# Designing a minibinder for a response regulator receiver domain

Target, a response regulator receiver domain-containing protein from the Rhizobium/Agrobacterium group: MFAPILLLEDQPFIALDLEEVLDESGHPNHVTFTTCVEASEWLEVNTPSLAIVDPRLSDGMCTVVVRRLSELAVPFIVYSGEGESLRAAEPAFASGHLLGKPALPDEMIAAVTRALNPV

Starting minibinder, 73 residues: DEYEKYRRIYKNHPVILRPGGGGLSVEEYKEQFRSMSNDELFYERPNLLKAGPENYSPEYKRALYEVLFERLR

Here is the predicted structure of the unmutated complex.
Amino acid sequence: MFAPILLLEDQPFIALDLEEVLDESGHPNHVTFTTCVEASEWLEVNTPSLAIVDPRLSDGMCTVVVRRLSELAVPFIVYSGEGESLRAAEPAFASGHLLGKPALPDEMIAAVTRALNPV
Amino acid sequence: DEYEKYRRIYKNHPVILRPGGGGLSVEEYKEQFRSMSNDELFYERPNLLKAGPENYSPEYKRALYEVLFERLR
């Protein structure tokens, strides 16, 4: 029994793509939130095995979320569209693995595998 | 809603036929994918996932996902 993978994504198709890639790669236990607030509340009482985080959701930048993930020692992937240095301007996101949208399924699976199996 | 529509498409996708061999560039595949309706294009993604991404050329995969994400803007 494994802790879930946390997904932060507010675009419906992208969220579905992530969920289906995870399902097909043997990671069916995941939870998805579309706002930073919902994710922050969930993290008060839950610890995921990994998070895949769009840094900007409908309610703003999820800086609070990634700081909490770092406090919990949870690895996270920052899944972002090409944006100049917005991610670089927020130091809290620098602890995550950057993955640019669109990530191909094999690229996402490799990032997830690496994050769950640090060497 | 769009999430549930595409979820149903994925679950109800028929037996996956392996696409013909590669040999096209990323830009040639993009031209083909850009000519598709949204429904046709989003039907192509289940083929990739269910047949396994290793069965498709890197150019096909890159082109498909780039055009898919262009449609989301």

The target's site has two sides. One is a helix bearing nonpolar Pro12, Phe13, Ile14, Leu16 and Val21 alongside acidic Asp17, Glu20 and Glu24. The other runs from Lys101 through Pro102, Leu104 and Pro105 to acidic Asp106 and Glu107. The binder faces them with helices 1, 3 and 4 and its tail.

All structures and binding outcomes here come from computation, and none from measurement. Each design is made from the baseline, the best design so far, and compared with it.

## The binder helices and their footholds

Q: What happens when the starting binder receives Y6Q, Y10V and F69S?

A: It is predicted to bind far more weakly, and the complex cannot be modelled reliably. In the baseline, helix 1 rests Tyr6 on target Phe13 and Leu16, while its Tyr10 hydrogen-bonds to target Glu24. Phe69 of helix 4 covers target Ile14, Lys101 and Pro102. Removing these rings probably sacrifices buried surface, though their separate shares are unknown.

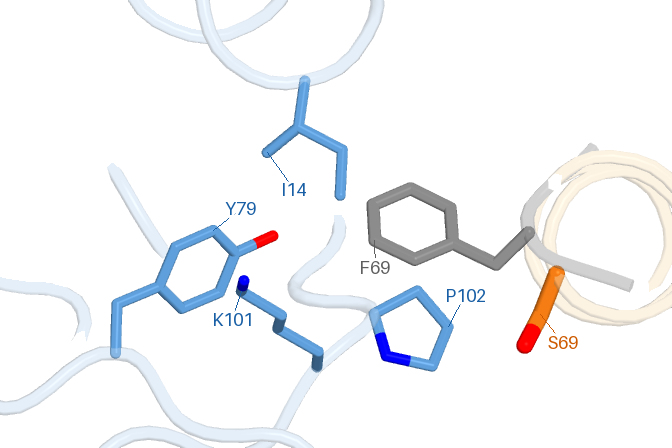
F69S on the baseline's pose near target Ile14, Lys101 and Pro102, with the old side chain gray, the new orange and target residues blue. Throughout, dashed lines are the polar contacts of just the one model drawn; the discussion ignores those that don't recur across predictions.

Q: How about L49Y in helix 3, with K61Y and R62P in helix 4?

A: The calculation strongly disfavors them and finds no dependable binding arrangement. Binder Leu49 had fitted against target Val21 and Pro105, while Lys61 and Arg62 formed salt bridges to target Asp106 and Glu107, respectively. Both positive charges are gone, and proline may also distort the helix.

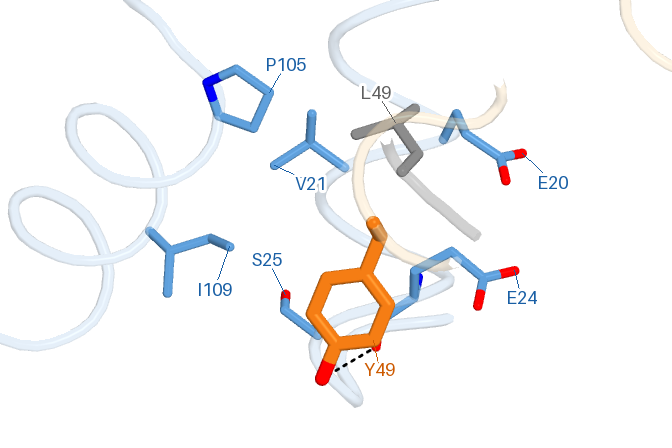
L49Y near target Glu20, Val21, Glu24 and Pro105.

Q: What do Y3N, R7L, K61R and Y65T do together?

A: The design underperforms badly in silico, and its placement is uncertain. Baseline Tyr3 lies against target Pro12 and Leu16 and hydrogen-bonds to Glu19. Binder Tyr65 spans the site, hydrogen-bonding to target Asp17 while touching Pro102, Leu104 and Pro105. Asparagine and threonine are plausibly too short for these jobs.

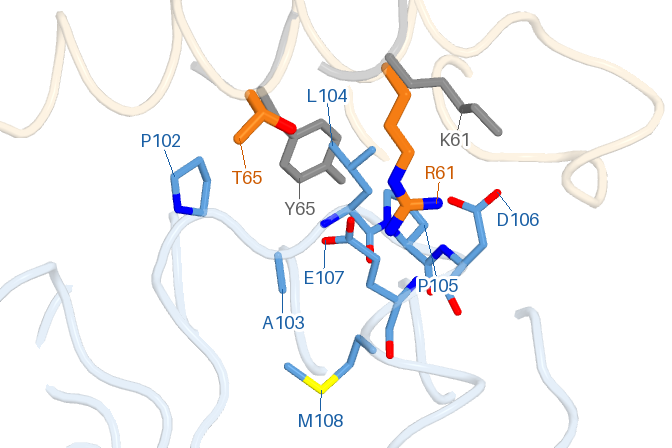
Y65T and K61R on the baseline's pose, near target Leu104, Pro105 and Asp106.

Q: And R7K alone, in helix 1?

A: Predicted binding is essentially unchanged, so the baseline stays. Lysine leans on target Leu16 as arginine did, suggesting that either residue's hydrocarbon stem can supply this contact.

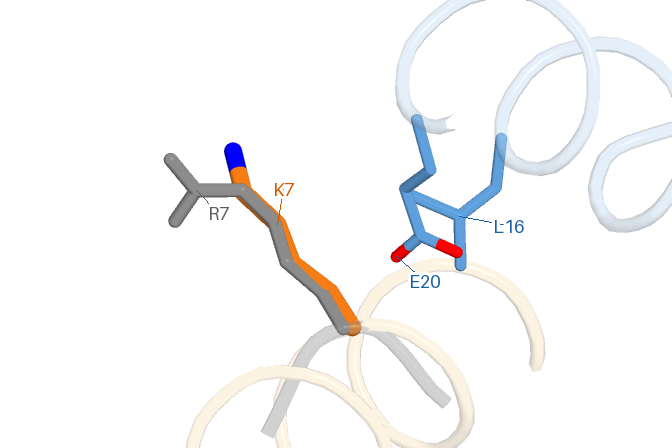
R7K beside target Leu16 and Glu20.

Q: How does helix 1 take Y6F, R7G and Y10M?

A: These replacements are predicted to impair binding, and the new contacts cannot be read with confidence. Methionine lacks the hydroxyl that bonded to target Glu24. Glycine offers target Leu16 no side chain and tends to loosen helices. Either could contribute.

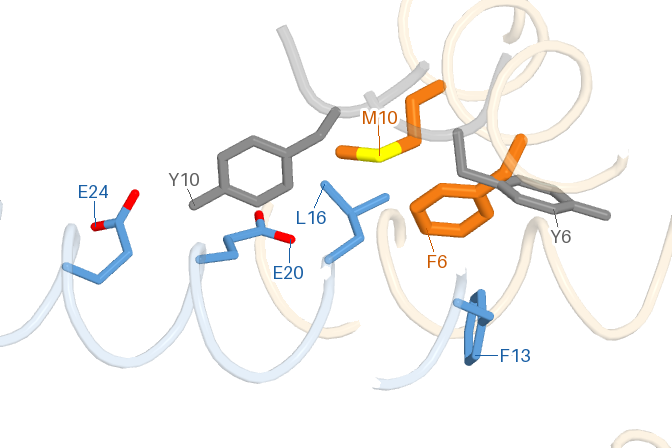
Y6F and Y10M with target Phe13, Leu16, Glu20 and Glu24.

## Helix 4 and the tail

Q: What follows from K61A, R62K and Y65L?

A: This design is inferior by the score. Binder Ala61 and Lys62 only graze target Leu104, and the salt bridges to Asp106 and Glu107 vanish, as does the hydrogen bond to the Pro102 backbone. Binder Leu65 keeps nonpolar contact with target Pro102 and Leu104 but cannot bond to Asp17. In this combination, keeping a positive charge at position 62 does not preserve arginine's interactions.

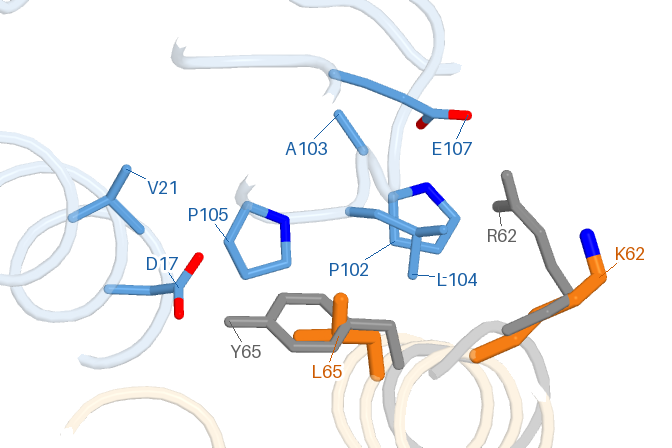
Y65L and R62K near target Asp17, Pro102, Leu104 and Glu107.

Q: Suppose R7K comes with P58E, L72F and R73Q?

A: The design outperforms the start in silico and becomes the baseline, carrying all four replacements forward. In the tail, Phe72 touches just target Phe13, where leucine also reached Gln11 and Ile14, and binder Gln73 brushes target Gln11. Contact between aromatic rings may help, but it is not tested alone. Glu58 in helix 4 sits near the like-charged target Asp106, so the contacts explain the gain poorly.

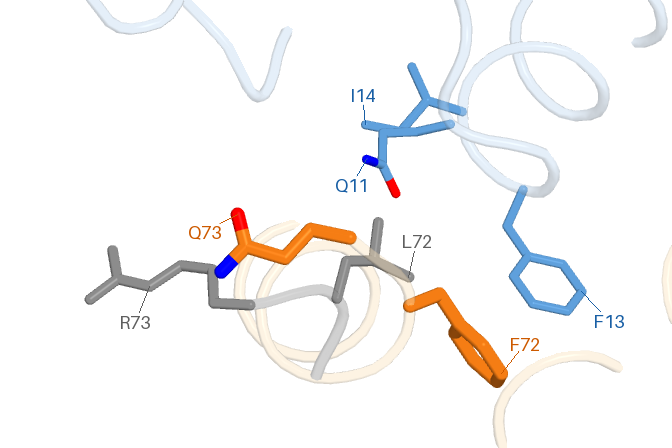
L72F and R73Q beside target Gln11, Phe13 and Ile14.

## Around target Asp17 and Glu20

Q: Where do E2Y, R45Y and K50S lead?

A: They are disfavored by the calculation. Arg45 in helix 3 had formed salt bridges with target Asp17 and Glu20. Tyrosine hydrogen-bonds to Asp17 and touches Phe13, but has no charge. Binder Tyr2 gains contact with target Pro12 and Phe13, while Ser50 loses a faint touch on target Glu24. The added packing apparently cannot repay the salt bridges and other contacts lost.

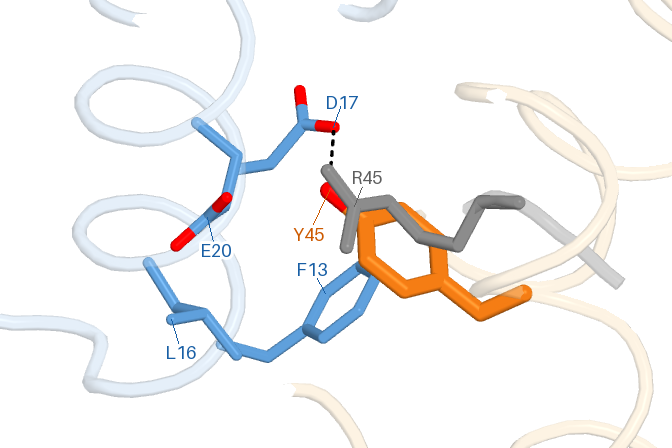
R45Y among target Phe13, Leu16, Asp17 and Glu20.

Q: What of K7W, R45T, Y65I and F69V?

A: Binding is predicted to be much weaker, with no trustworthy model of the complex. Binder Arg45 and Tyr65 both engaged target Asp17, and Phe69 covered target Ile14 and Pro102. Their shorter, beta-branched successors probably reach less well and are less comfortable in helices.

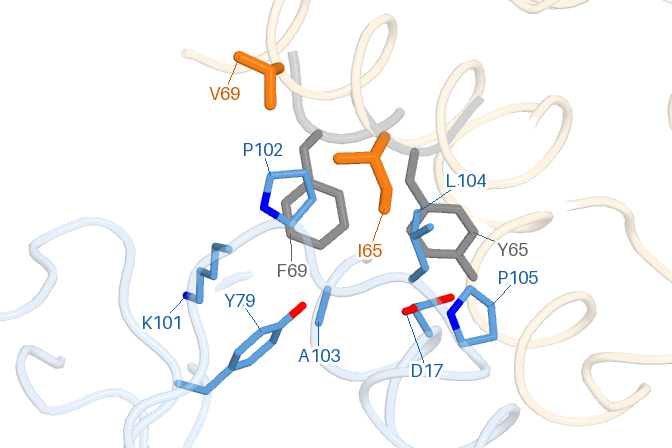
Y65I and F69V on the baseline's pose, near target Asp17, Lys101, Pro102 and Leu104.

Q: How do K7E, L49Y, K50R and K61A fare?

A: The result is far inferior by the score. Binder Tyr49 hydrogen-bonds to target Glu20 and meets Glu24, giving up leucine's hold on Val21 and Pro105. Binder Glu7 and Arg50 make no lasting contact, and Ala61 loses the salt bridge to target Asp106. A more negative binder may also suit this acidic surface poorly.

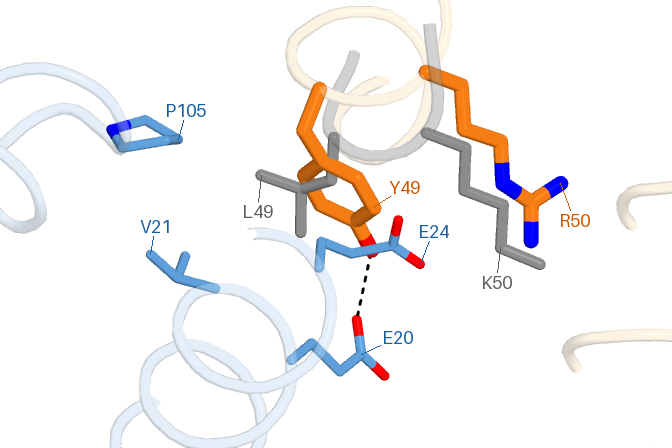
L49Y and K50R near target Glu20, Val21, Glu24 and Pro105.

Q: What is the effect of E2Y, K7L, Y65W and Q73T?

A: The design underperforms by a wide margin in silico and cannot be placed reliably. Tryptophan keeps binder position 65 aromatic, but is bulkier and lacks the hydroxyl that tyrosine offered target Asp17. That is a plausible cause, although the other replacements may share responsibility.

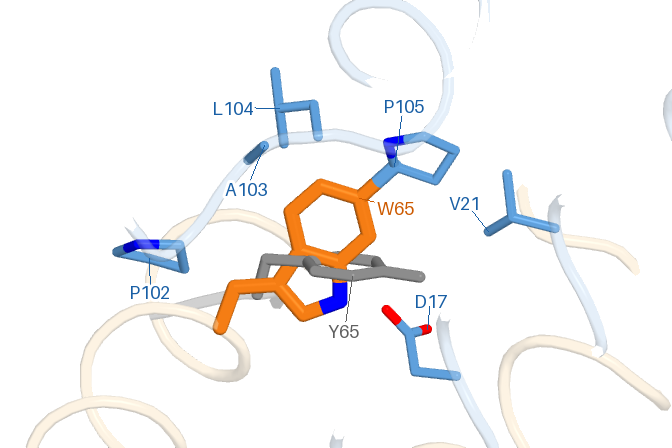
Y65W with target Asp17, Val21, Leu104 and Pro105.

Q: And if the replacements are R45D, K50R, P53K and Q73N?

A: They are predicted to impair binding severely, leaving the bound geometry unresolved. Aspartate at binder position 45 would face target Asp17 and Glu20, probably turning attraction into repulsion. The binder also loses Pro53, a rigid loop residue that rested on target Asp106.

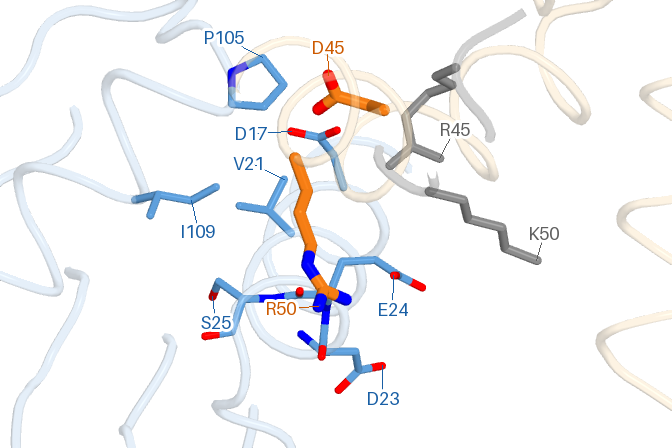
R45D and K50R on the baseline's pose, near target Asp17, Val21 and Glu24.

## Helix 1 along the target helix

Q: What comes of E2R, Y10F and F72L?

A: This design is predicted to bind more weakly. Without its hydroxyl, binder residue 10 loses target Glu24 and lies against Phe13, Leu16, Asp17 and Glu20. Binder Leu72 resumes its original contacts, and Arg2 skims target Pro12. Either the missing hydrogen bond or the missing tail ring could account for the decline.

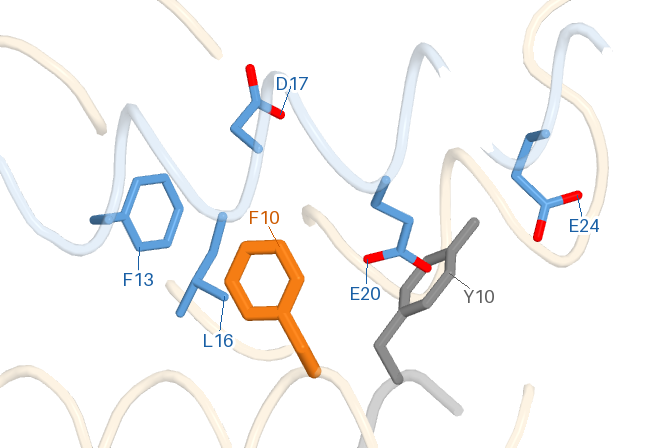
Y10F with target Phe13, Leu16, Asp17, Glu20 and Glu24.

Q: How does a design with Y10Q, R45M, Y65F and Q73V compare?

A: It is heavily disfavored by the calculation, and no convincing complex emerges. Binder Met45 and Phe65 retain bulk but lack the polar groups that met target Asp17, while Gln10 removes the ring that lay along target Glu20 and Glu24. Bulk alone seems insufficient opposite these acids.

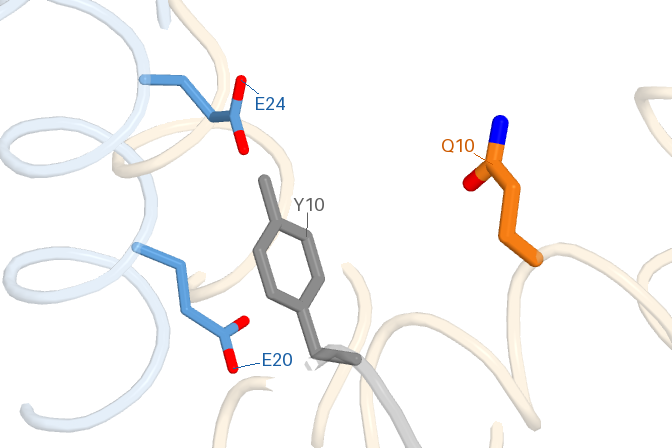
Y10Q on the baseline's pose, beside target Glu20 and Glu24.

Q: What does Y3I do by itself?

A: It comes out about level in silico and is not kept. Isoleucine still touches target Pro12 but gives up Leu16 and the hydrogen bond to Glu19. Those interactions of binder Tyr3 therefore appear dispensable here.

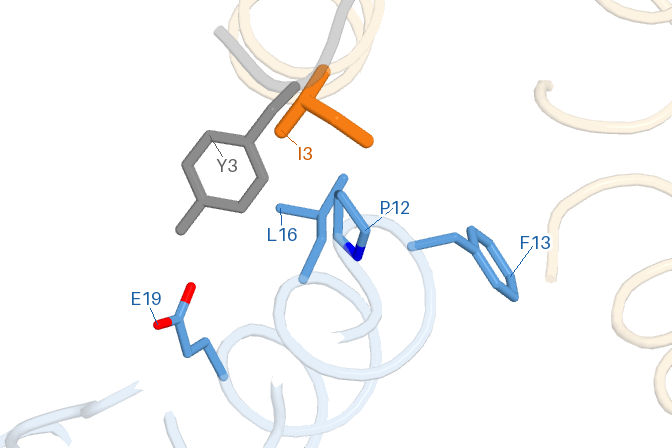
Y3I near target Pro12, Phe13, Leu16 and Glu19.

## Helix 3 and the surroundings of target Phe13

Q: What about the single replacement P46I in helix 3?

A: It is predicted to bind far more tightly and becomes the baseline. Neither residue makes steady contact with the target. Elsewhere, binder Tyr3 gains target Phe13 and loses its bond to Glu19, and binder Arg45 loses its packing against target Asp17. These shifts do not explain so large a gain. Proline lacks a backbone hydrogen-bond donor, so replacing it may steady the helix carrying Arg45 and Leu49.

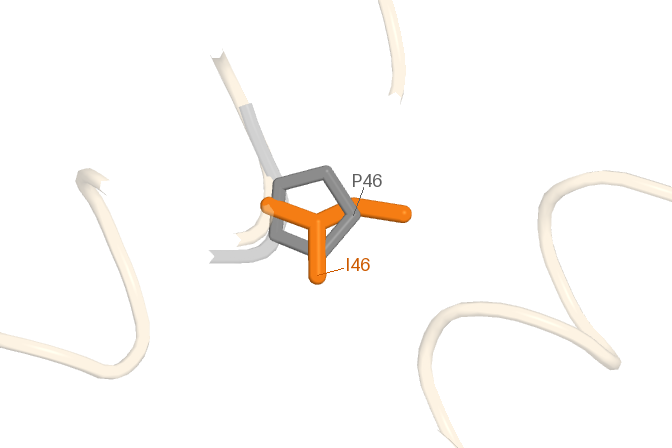
P46I, with no target residue close enough to be drawn.

Q: How does the binder respond to P14R, F42M and E66V?

A: The calculation favors this design, and all three replacements enter the baseline. Met42 in helix 3 keeps target Phe13 but drops Leu16. Val66 in helix 4 just grazes target Pro102, as glutamate did, and the binder's loop residue 14 still has no steady contact. Binder Lys50 now settles against target Glu24. A more positive net charge may complement the acidic site, though no replacement can be credited alone.

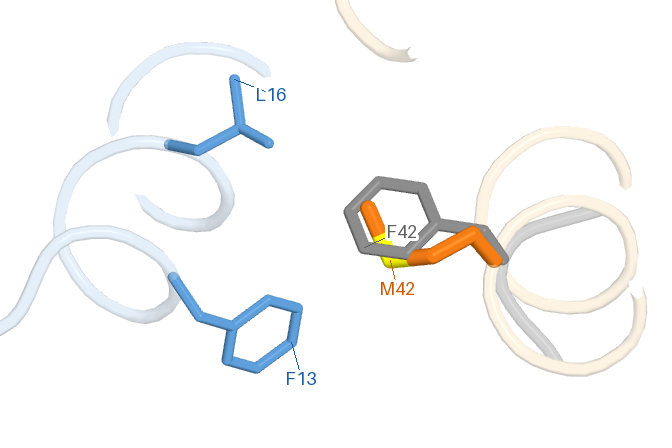
F42M beside target Phe13 and Leu16.

Q: What results from K7D, M42L, F69M and F72M?

A: The design is greatly inferior by the score, with its position on the target in doubt. Baseline Met42, Phe69 and Phe72 all meet target Phe13, and Phe69 also reaches target Ile14, Lys101 and Pro102. Flexible methionines may substitute poorly for flat rings, and binder Asp7 adds negative charge near an acidic surface.

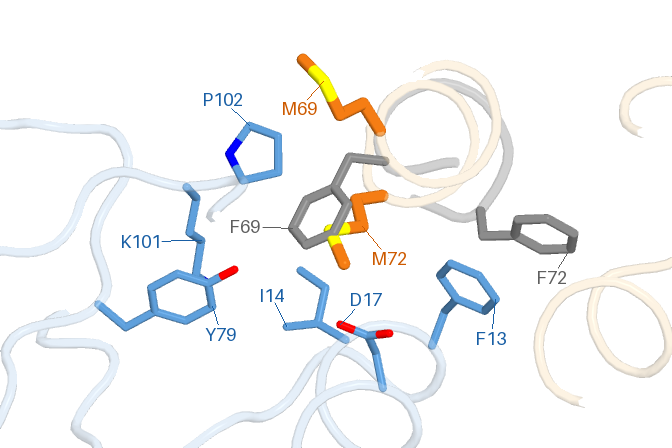
F69M and F72M near target Phe13, Ile14, Lys101 and Pro102.

## The whole interface

The best design carries R7K, P14R, F42M, P46I, P58E, E66V, L72F and R73Q. It is predicted to bind far more tightly than the start, and its interface is modelled with confidence.

Final sequence: DEYEKYKRIYKNHRVILRPGGGGLSVEEYKEQFRSMSNDELMYERINLLKAGPENYSEEYKRALYVVLFERFQ

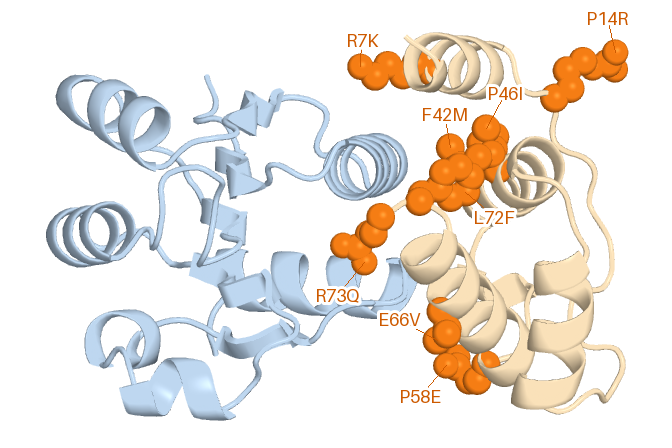
The final complex, with the target pale blue, the binder pale orange and side chains that differ from the start as orange spheres.

The predictions favor a binder that answers the target's acids with positive charges and tyrosine hydroxyls. Binder Arg45 pairs with target Asp17 and Glu20, and binder Lys50, Lys61 and Arg62 with target Glu24, Asp106 and Glu107, respectively. Binder Tyr10 and Tyr65 combine packing with hydrogen bonds to target Glu24 and Asp17.

They also favor nonpolar cover: binder Met42, Leu68, Phe69 and Phe72 around target Phe13, and binder Leu48 and Leu49 against target Pro105. Most of these preferences are inferred from grouped replacements or from contacts alone. The one isolated gain is isoleucine over proline at binder position 46, while positions 3 and 7 tolerate at least some change.

By these predictions, the things to avoid are shrinking the aromatic residues at binder positions 10, 65 and 69, stripping the hydroxyls at 10 and 65, putting tyrosine at 49 or tryptophan at 65, and removing or reversing the positive charges at 45, 61 and 62.